# An antibody against a cupin: reading the interface side chain by side chain

The starting design was an antibody Fv set against the loops and neighbouring strands of a mannose-6-phosphate isomerase-like protein, a member of the cupin superfamily from Enterobacterales. The structures here are computed, and so is every effect on binding, which reflects how a structure prediction model judged the interface rather than any measurement.

Target sequence: MNTGSLAKIALELPEVWQSLILGKVGGANIKLIKMGGPGIPDESHADFDELLVVIEGEMALIVDGQAVILKAGDFYLIPKGASHRVPPGSHGTLLLIDRA

Starting design: VH: EVKLEESGGGLVQPGGSMKLSCATSGFTFSDHDMDWVRQSPEKGLEWVAEILIKAVNYATYYAESVKGRFTISRDDSKRRVYLQMNTLRAEDTGIYYCTGTSSKSFSPLYWGQGTLVTVSA VL: DVVMTQTPLSLPVSLGNQASISCRSSQSLLMIKGKNLLHWYLQKPGQSPKLLIYKASDRASGVPDRFSGSGSGTDFTLKISRVEAEDLGVYFCSQALHWPITFGSGTKLEIK

Computed backbone of the complex, before any changes:
Amino acid sequence: MNTGSLAKIALELPEVWQSLILGKVGGANIKLIKMGGPGIPDESHADFDELLVVIEGEMALIVDGQAVILKAGDFYLIPKGASHRVPPGSHGTLLLIDRA
Amino acid sequence: EVKLEESGGGLVQPGGSMKLSCATSGFTFSDHDMDWVRQSPEKGLEWVAEILIKAVNYATYYAESVKGRFTISRDDSKRRVYLQMNTLRAEDTGIYYCTGTSSKSFSPLYWGQGTLVTVSA
Amino acid sequence: DVVMTQTPLSLPVSLGNQASISCRSSQSLLMIKGKNLLHWYLQKPGQSPKLLIYKASDRASGVPDRFSGSGSGTDFTLKISRVEAEDLGVYFCSQALHWPITFGSGTKLEIK
Repeated sequence: MNTGSLAKIALELPEVWQSLILGKVGGANIKLIKMGGPGIPDESHADFDELLVVIEGEMALIVDGQAVILKAGDFYLIPKGASHRVPPGSHGTLLLIDRA
Repeated sequence: EVKLEESGGGLVQPGGSMKLSCATSGFTFSDHDMDWVRQSPEKGLEWVAEILIKAVNYATYYAESVKGRFTISRDDSKRRVYLQMNTLRAEDTGIYYCTGTSSKSFSPLYWGQGTLVTVSA
Repeated sequence: DVVMTQTPLSLPVSLGNQASISCRSSQSLLMIKGKNLLHWYLQKPGQSPKLLIYKASDRASGVPDRFSGSGSGTDFTLKISRVEAEDLGVYFCSQALHWPITFGSGTKLEIK
């Protein structure tokens, strides 16, 4: 897939929080995710950073105990080792960039 | 030792109201989303409502079957959760459990012993 | 709503034997990074449910290693390698990925 609308493609995804890999760039995966439901439990990654970009909608995020609301166009770069979770209330389209 | 104790159940007529309370101890209450889950022979375990932590403004979520009739609330200073139940129906009959939700799994981790609510003419 | 279907509904077993319980969901429970938001609970007679396995395969604190969970997507299995008397009760699976959170109807494990 070389081109497309992120928000339109995300609407067609059958399941929340299941990623579609759009492609790889320099060893990083570029993933598209539909947000919804109760969210994502606490997680951390010892050996890579994660870039979250909200394309459409709103993401509630807790990083190392600190709540953040990301709106369309906002990003959050989660450093390796940071504990993070997605509480309920997130909806819309998320672009995730992490290690392959 | 983690402890959750529900109270306030009993017999109530259809259309009536009842308020359940849950006293908790032995864990950091303010760190946990709190839920009510009910159990009946006919429907088994049913999630009823959830109230989130202060960091996300105590946001609340309800099962469709109770939306508009039930209100979940919490008092972090007292380490208590409440369920105000209005316009009760026979299908609301069951054992109501107060639960503390794990942030690591989003599963009910801590469960109380339950309080019986019977809605009958 | 996501329907959680457990089989069998009743499982008679001799002590010391293996038991296997199946849980199937009507929608995928697989989320990012290969994790499945499928949980198992045990409700012993006269008690409330207690978390046994979370995220399909992780044992909760204090749960013996004779309990194991497996599966991905829509099909999940709980195994007990050597059933003991303390394992008797009703086992429930649940999912936490989709609103509303839903539970299986239960599998009663009992002595043959």

Antibody residues carry a VH or VL label and are numbered sequentially along each chain. Unlabelled residues belong to the target.

The heavy chain's CDR-H3 lay along the target loop from P38 to D42, while VH L52 and VH Y61 rested against P88 and VH D33 formed a salt bridge with R85. On the light chain, VL I32 made a backbone hydrogen bond with W17, VL K33 reached the acidic E50 and D98, and VL W99 covered G37, P38 and P88. Each variant was built on the current lead and compared with it.

## The rim of the interface

VL H98→Y altered a CDR-L3 histidine that only brushed E15, V16 and P38. Predicted affinity fell, and the starting design remained the lead. The model could not place this variant with confidence, so there were no reliable contacts to explain the loss.

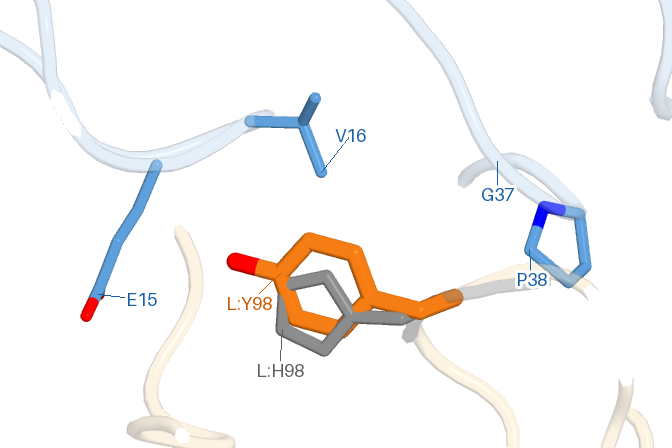
VL H98→Y near target E15, V16, G37 and P38, with the old side chain in gray, the new one in orange and target residues in blue. Each close-up shows one of several predicted models, with close polar atoms joined by dashes; the text counts only contacts that most of the models share.

In CDR-H2, VH A55→S added a hydroxyl to an alanine that grazed A67. The variant was a poorer predicted binder and was dropped. Its placement was also uncertain, leaving the cause open.

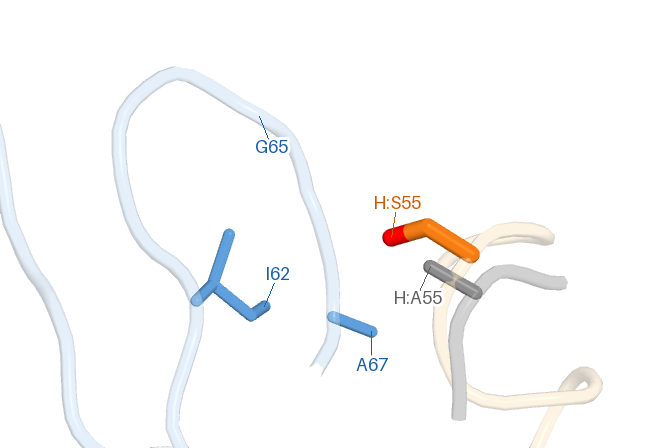
VH A55→S with target I62, G65 and A67.

## The P38–P41 loop and the acidic patch

VH F106→L replaced the aromatic ring that lay across P38, G39, I40 and P41. Predicted affinity rose, and this became the current lead. The leucine kept G39, I40 and P41 but let go of P38, while VL I32 picked up I40. Leucine may have fitted the loop more comfortably, though such small contact changes do not settle the reason.

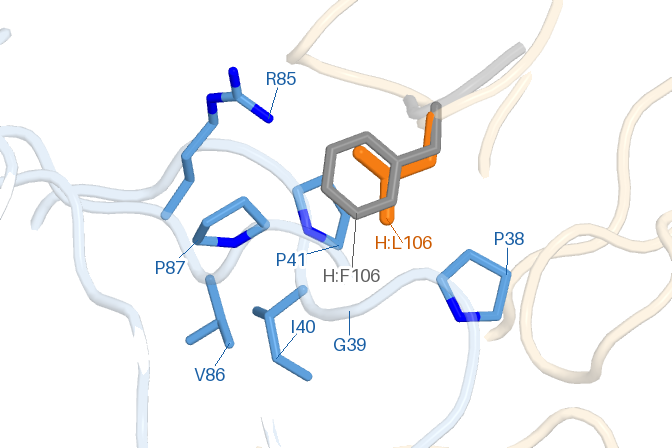
VH F106→L beside target P38 to P41 and R85 to P87.

VL K33→Y removed a positive charge that, in the current lead, paired with E50 and leaned against H45. The mutation was predicted to stabilize the complex and was carried forward. Tyrosine nestled against H45, F48, E50 and D98 and hydrogen-bonded to both acids. Elsewhere, VH L106 regained P38, and VL I32 traded I33 and I40 for S19.

A lysine looks like the natural partner for an acidic patch, but this one has aromatic neighbours. Tyrosine probably suited both features, offering a ring to H45 and F48 and a hydroxyl to the carboxylates.

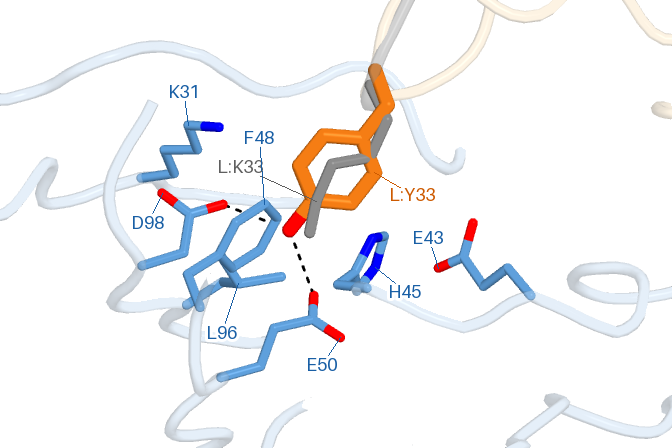
VL K33→Y among target K31, E43, H45, F48, E50, L96 and D98.

## The two CDR3 loops

One variant combined VH L106→Y with VL L97→Y. The heavy-chain leucine had covered P38 through P41, and the light-chain leucine had touched V16 and W17. Together the mutations gave a better predicted binder, which took over as lead.

VH Y106 kept the loop contacts and extended to R85 and V86, hydrogen-bonding to R85 and to the backbones of I40 and V86. VL Y97 stayed against V16 and W17 while adding hydrogen bonds to Q18 and the V16 backbone. VL L30 also gained a backbone hydrogen bond to Q18, although VL S28 lost E15 and VL M31 lost P41. Loops often leave backbone groups available for bonding, and both tyrosines seemed to exploit this without giving up nonpolar contact. Neither was tried alone, so the credit belongs to the pair.

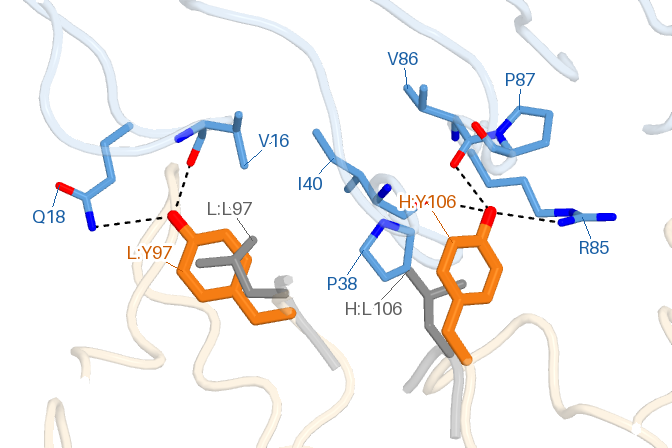
VH L106→Y and VL L97→Y with target V16, Q18, P38, I40, R85, V86 and P87.

VH S103→D changed a serine that sat against R85 and bonded to D42 both backbone to backbone and through a further hydrogen bond. Predicted affinity was essentially unchanged, so the serine stayed. Aspartate preserved the backbone bond and the R85 contact but put a negative charge near D42. VL K35 gained a bond to the P41 backbone, and VL Y33 shifted toward I40 and E43, losing F48 and its bond to D98. The positive R85 nearby may have softened the repulsion.

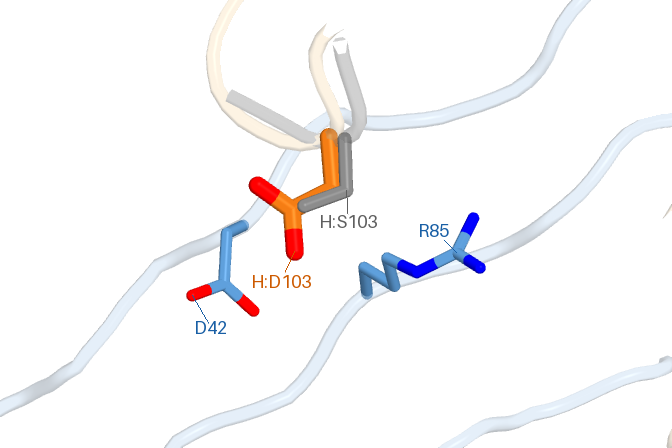
VH S103→D next to target D42 and R85.

VL A96→S modified a CDR-L3 alanine that had only marginal contact with P38. This time predicted affinity rose, and the serine joined the lead. It remained just as peripheral, so target contacts do not explain the gain. An effect on the antibody's own loop is possible.

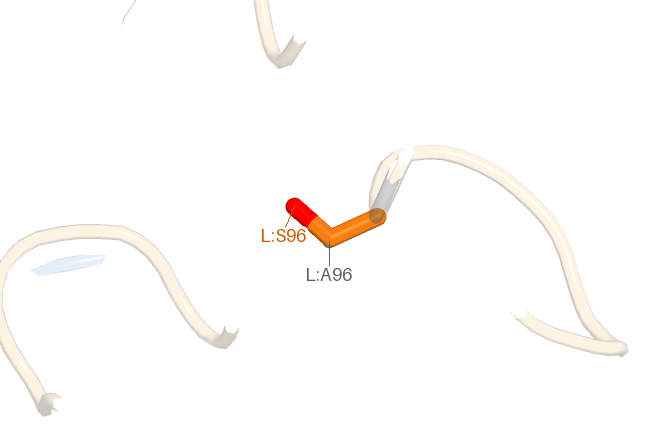
VL A96→S, with no target residue close enough to be drawn.

VH S103→N offered a neutral amide in place of the serine bonded to D42 and resting on R85. The variant was predicted to bind about as well as the current lead and was not adopted. Like aspartate, asparagine lost the extra hydrogen bond but kept the backbone pairing and the R85 contact. Those shared features probably mattered more than the choice among these small polar side chains.

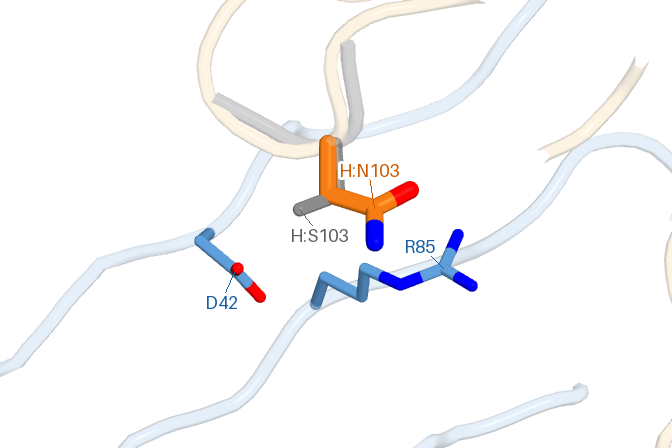
VH S103→N alongside target D42 and R85.

## CDR-L1 and its CDR-L3 neighbour

VL Y33→N shortened the side chain that touched H45 and F48 and bonded to E50 and D98. Predicted affinity fell sharply, and the tyrosine was retained. Asparagine left that whole patch and bonded to E43 instead. VL M31 and VL I32 lost their hold on W17, and a salt bridge between VL K35 and E43 disappeared. New contacts, from VL M31 to P41 and VL I32 to Q18, evidently did not compensate.

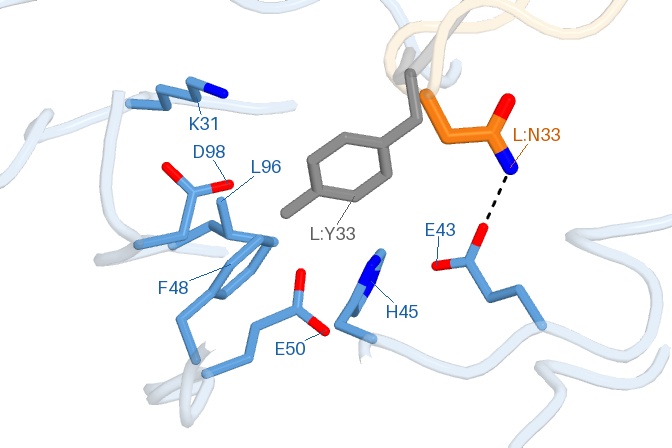
VL Y33→N with target K31, E43, H45, F48, E50, L96 and D98.

VL Y33→S kept a hydroxyl but removed the ring that had carried it past H45 and F48 to the acids. This was predicted to destabilize the complex severely, and the lead stood. Serine also settled for E43, with the same losses at W17 and VL K35. Both short residues suggest that hydrogen bonding here needs reach and bulk, and that the tyrosine helped hold the rest of CDR-L1 in place.

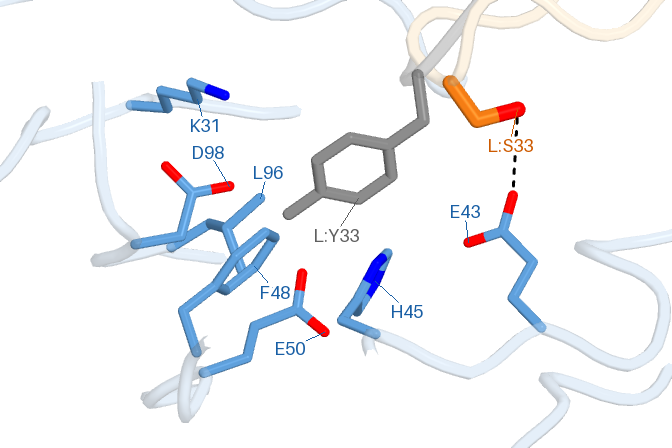
VL Y33→S amid target K31, E43, H45, F48, E50, L96 and D98.

VL S96→T added a methyl group to the serine at the fringe of P38. Predicted affinity held level, and serine was kept. Threonine hardly reached P38 either, while VL I32 gained contact with I33. Either small hydroxyl-bearing residue appeared to serve.

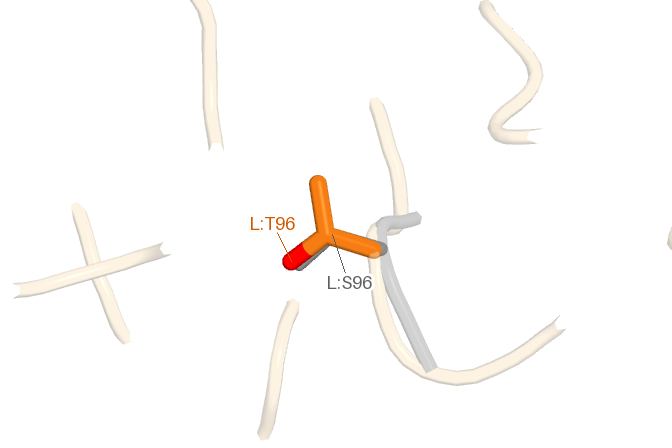
VL S96→T, with no target residue near enough to show.

VL L37→S exchanged the leucine resting on P41 for a small polar residue. The result was a poorer predicted binder, which was set aside. Serine made no lasting target contact, and its neighbours rearranged: VL M31 moved from W17 to P41, VL I32 swapped S19 for I33 and I40, and VL Y33 lost F48. Uncovering the nonpolar proline ring probably loosened the fit.

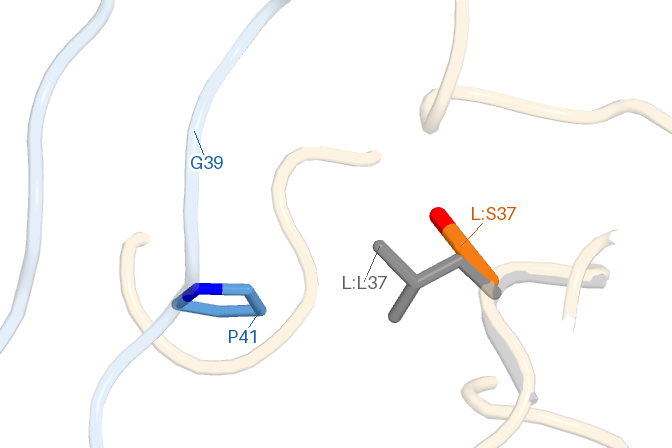
VL L37→S near target G39 and P41.

VL L37→F put a larger hydrophobic group at the same P41 contact. Predicted affinity fell, so leucine stayed. Phenylalanine still touched P41, and VL W99 gained a bond to the G37 backbone. However, VL Y33 no longer sat snugly against E50 and D98, and the VL K35 salt bridge broke. The site seemed to need a nonpolar side chain small enough to leave its neighbours undisturbed.

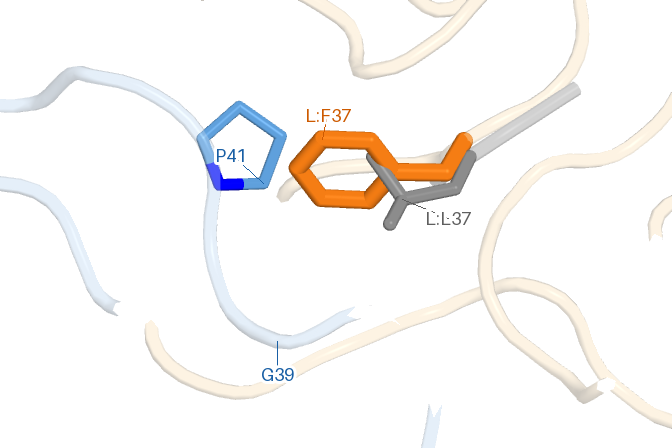
VL L37→F beside target G39 and P41.

## The heavy chain around R85

VH L52→M was paired with VH Y106→V. The leucine had touched P88, while the tyrosine had spanned from the P38–P41 loop to R85 and V86. The variant was a much poorer predicted binder and went no further. Methionine kept P88 and added P87, but valine reached only P41 and made none of the tyrosine's hydrogen bonds. That loss is the likelier cause, though the two mutations were not separated.

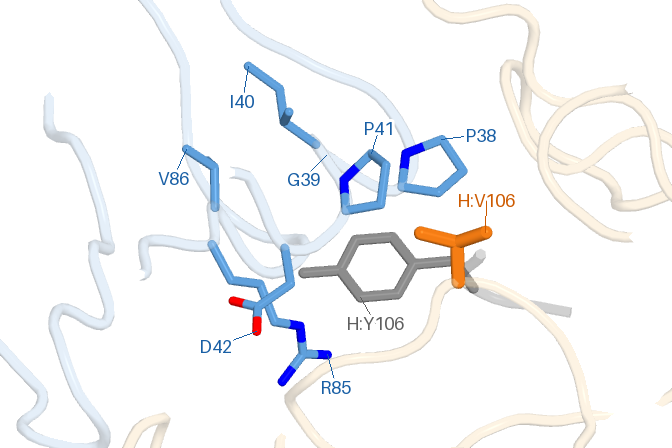
VH Y106→V with target P38 to D42, R85 and V86.

VH D33→Y came together with VH S105→N. In the current lead, the aspartate only skimmed R85, as the serine did P41. Predicted affinity fell steeply, leaving the lead unchanged. Neither new residue held a steady contact, and the antibody shifted on the target. VH Y106 lost R85, and VL Y33 lost F48 while gaining I40. Extra bulk or the missing negative charge may have upset the fit, but neither mutation can be singled out.

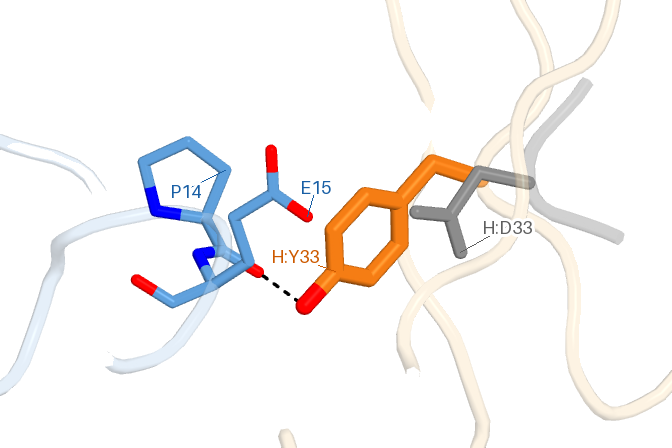
VH D33→Y with target P14 and E15, shown with the earlier binder superimposed on the variant's pose.

## What this target wants

The best design overall carried VH F106→Y, VL K33→Y, VL A96→S and VL L97→Y. It was a far better predicted binder than the starting design, with a confidently modelled interface.

Final design: VH: EVKLEESGGGLVQPGGSMKLSCATSGFTFSDHDMDWVRQSPEKGLEWVAEILIKAVNYATYYAESVKGRFTISRDDSKRRVYLQMNTLRAEDTGIYYCTGTSSKSYSPLYWGQGTLVTVSA VL: DVVMTQTPLSLPVSLGNQASISCRSSQSLLMIYGKNLLHWYLQKPGQSPKLLIYKASDRASGVPDRFSGSGSGTDFTLKISRVEAEDLGVYFCSQSYHWPITFGSGTKLEIK

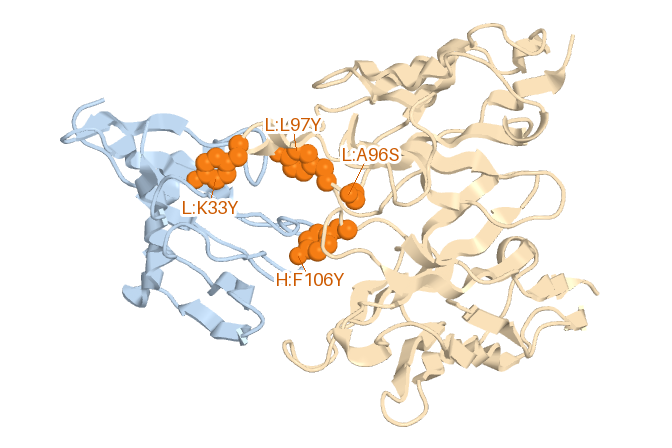
The whole final complex, with the target in pale blue, the antibody in pale orange and side chains that differ from the start as orange spheres.

The predictions favor side chains that combine nonpolar contact with a hydrogen bond at full reach. The clearest case is tyrosine at VL 33, lying against H45 and F48 while bonding to E50 and D98. Tyrosines at VH 106 and VL 97 were favored as a pair, the first bridging the P38–P41 loop to R85 and V86, the second engaging V16 and Q18.

Around these, the models favor leucine at VL 37 against P41 and serine or threonine at VL 96. Small polar residues were interchangeable at VH 103, where the backbone pairs with D42. The final interface also retained the backbone bond from VL I32 to W17, and the cover that VH L52, VH Y61 and VL W99 gave P88.

The predictions argue against short polar residues at VL 33, against shrinking or enlarging VL 37 and, less directly, against valine at VH 106. They also counsel care at the rim, where mutations at VL H98, VH A55 and the VH D33 and VH S105 pair lowered predicted affinity even though those residues scarcely met the target.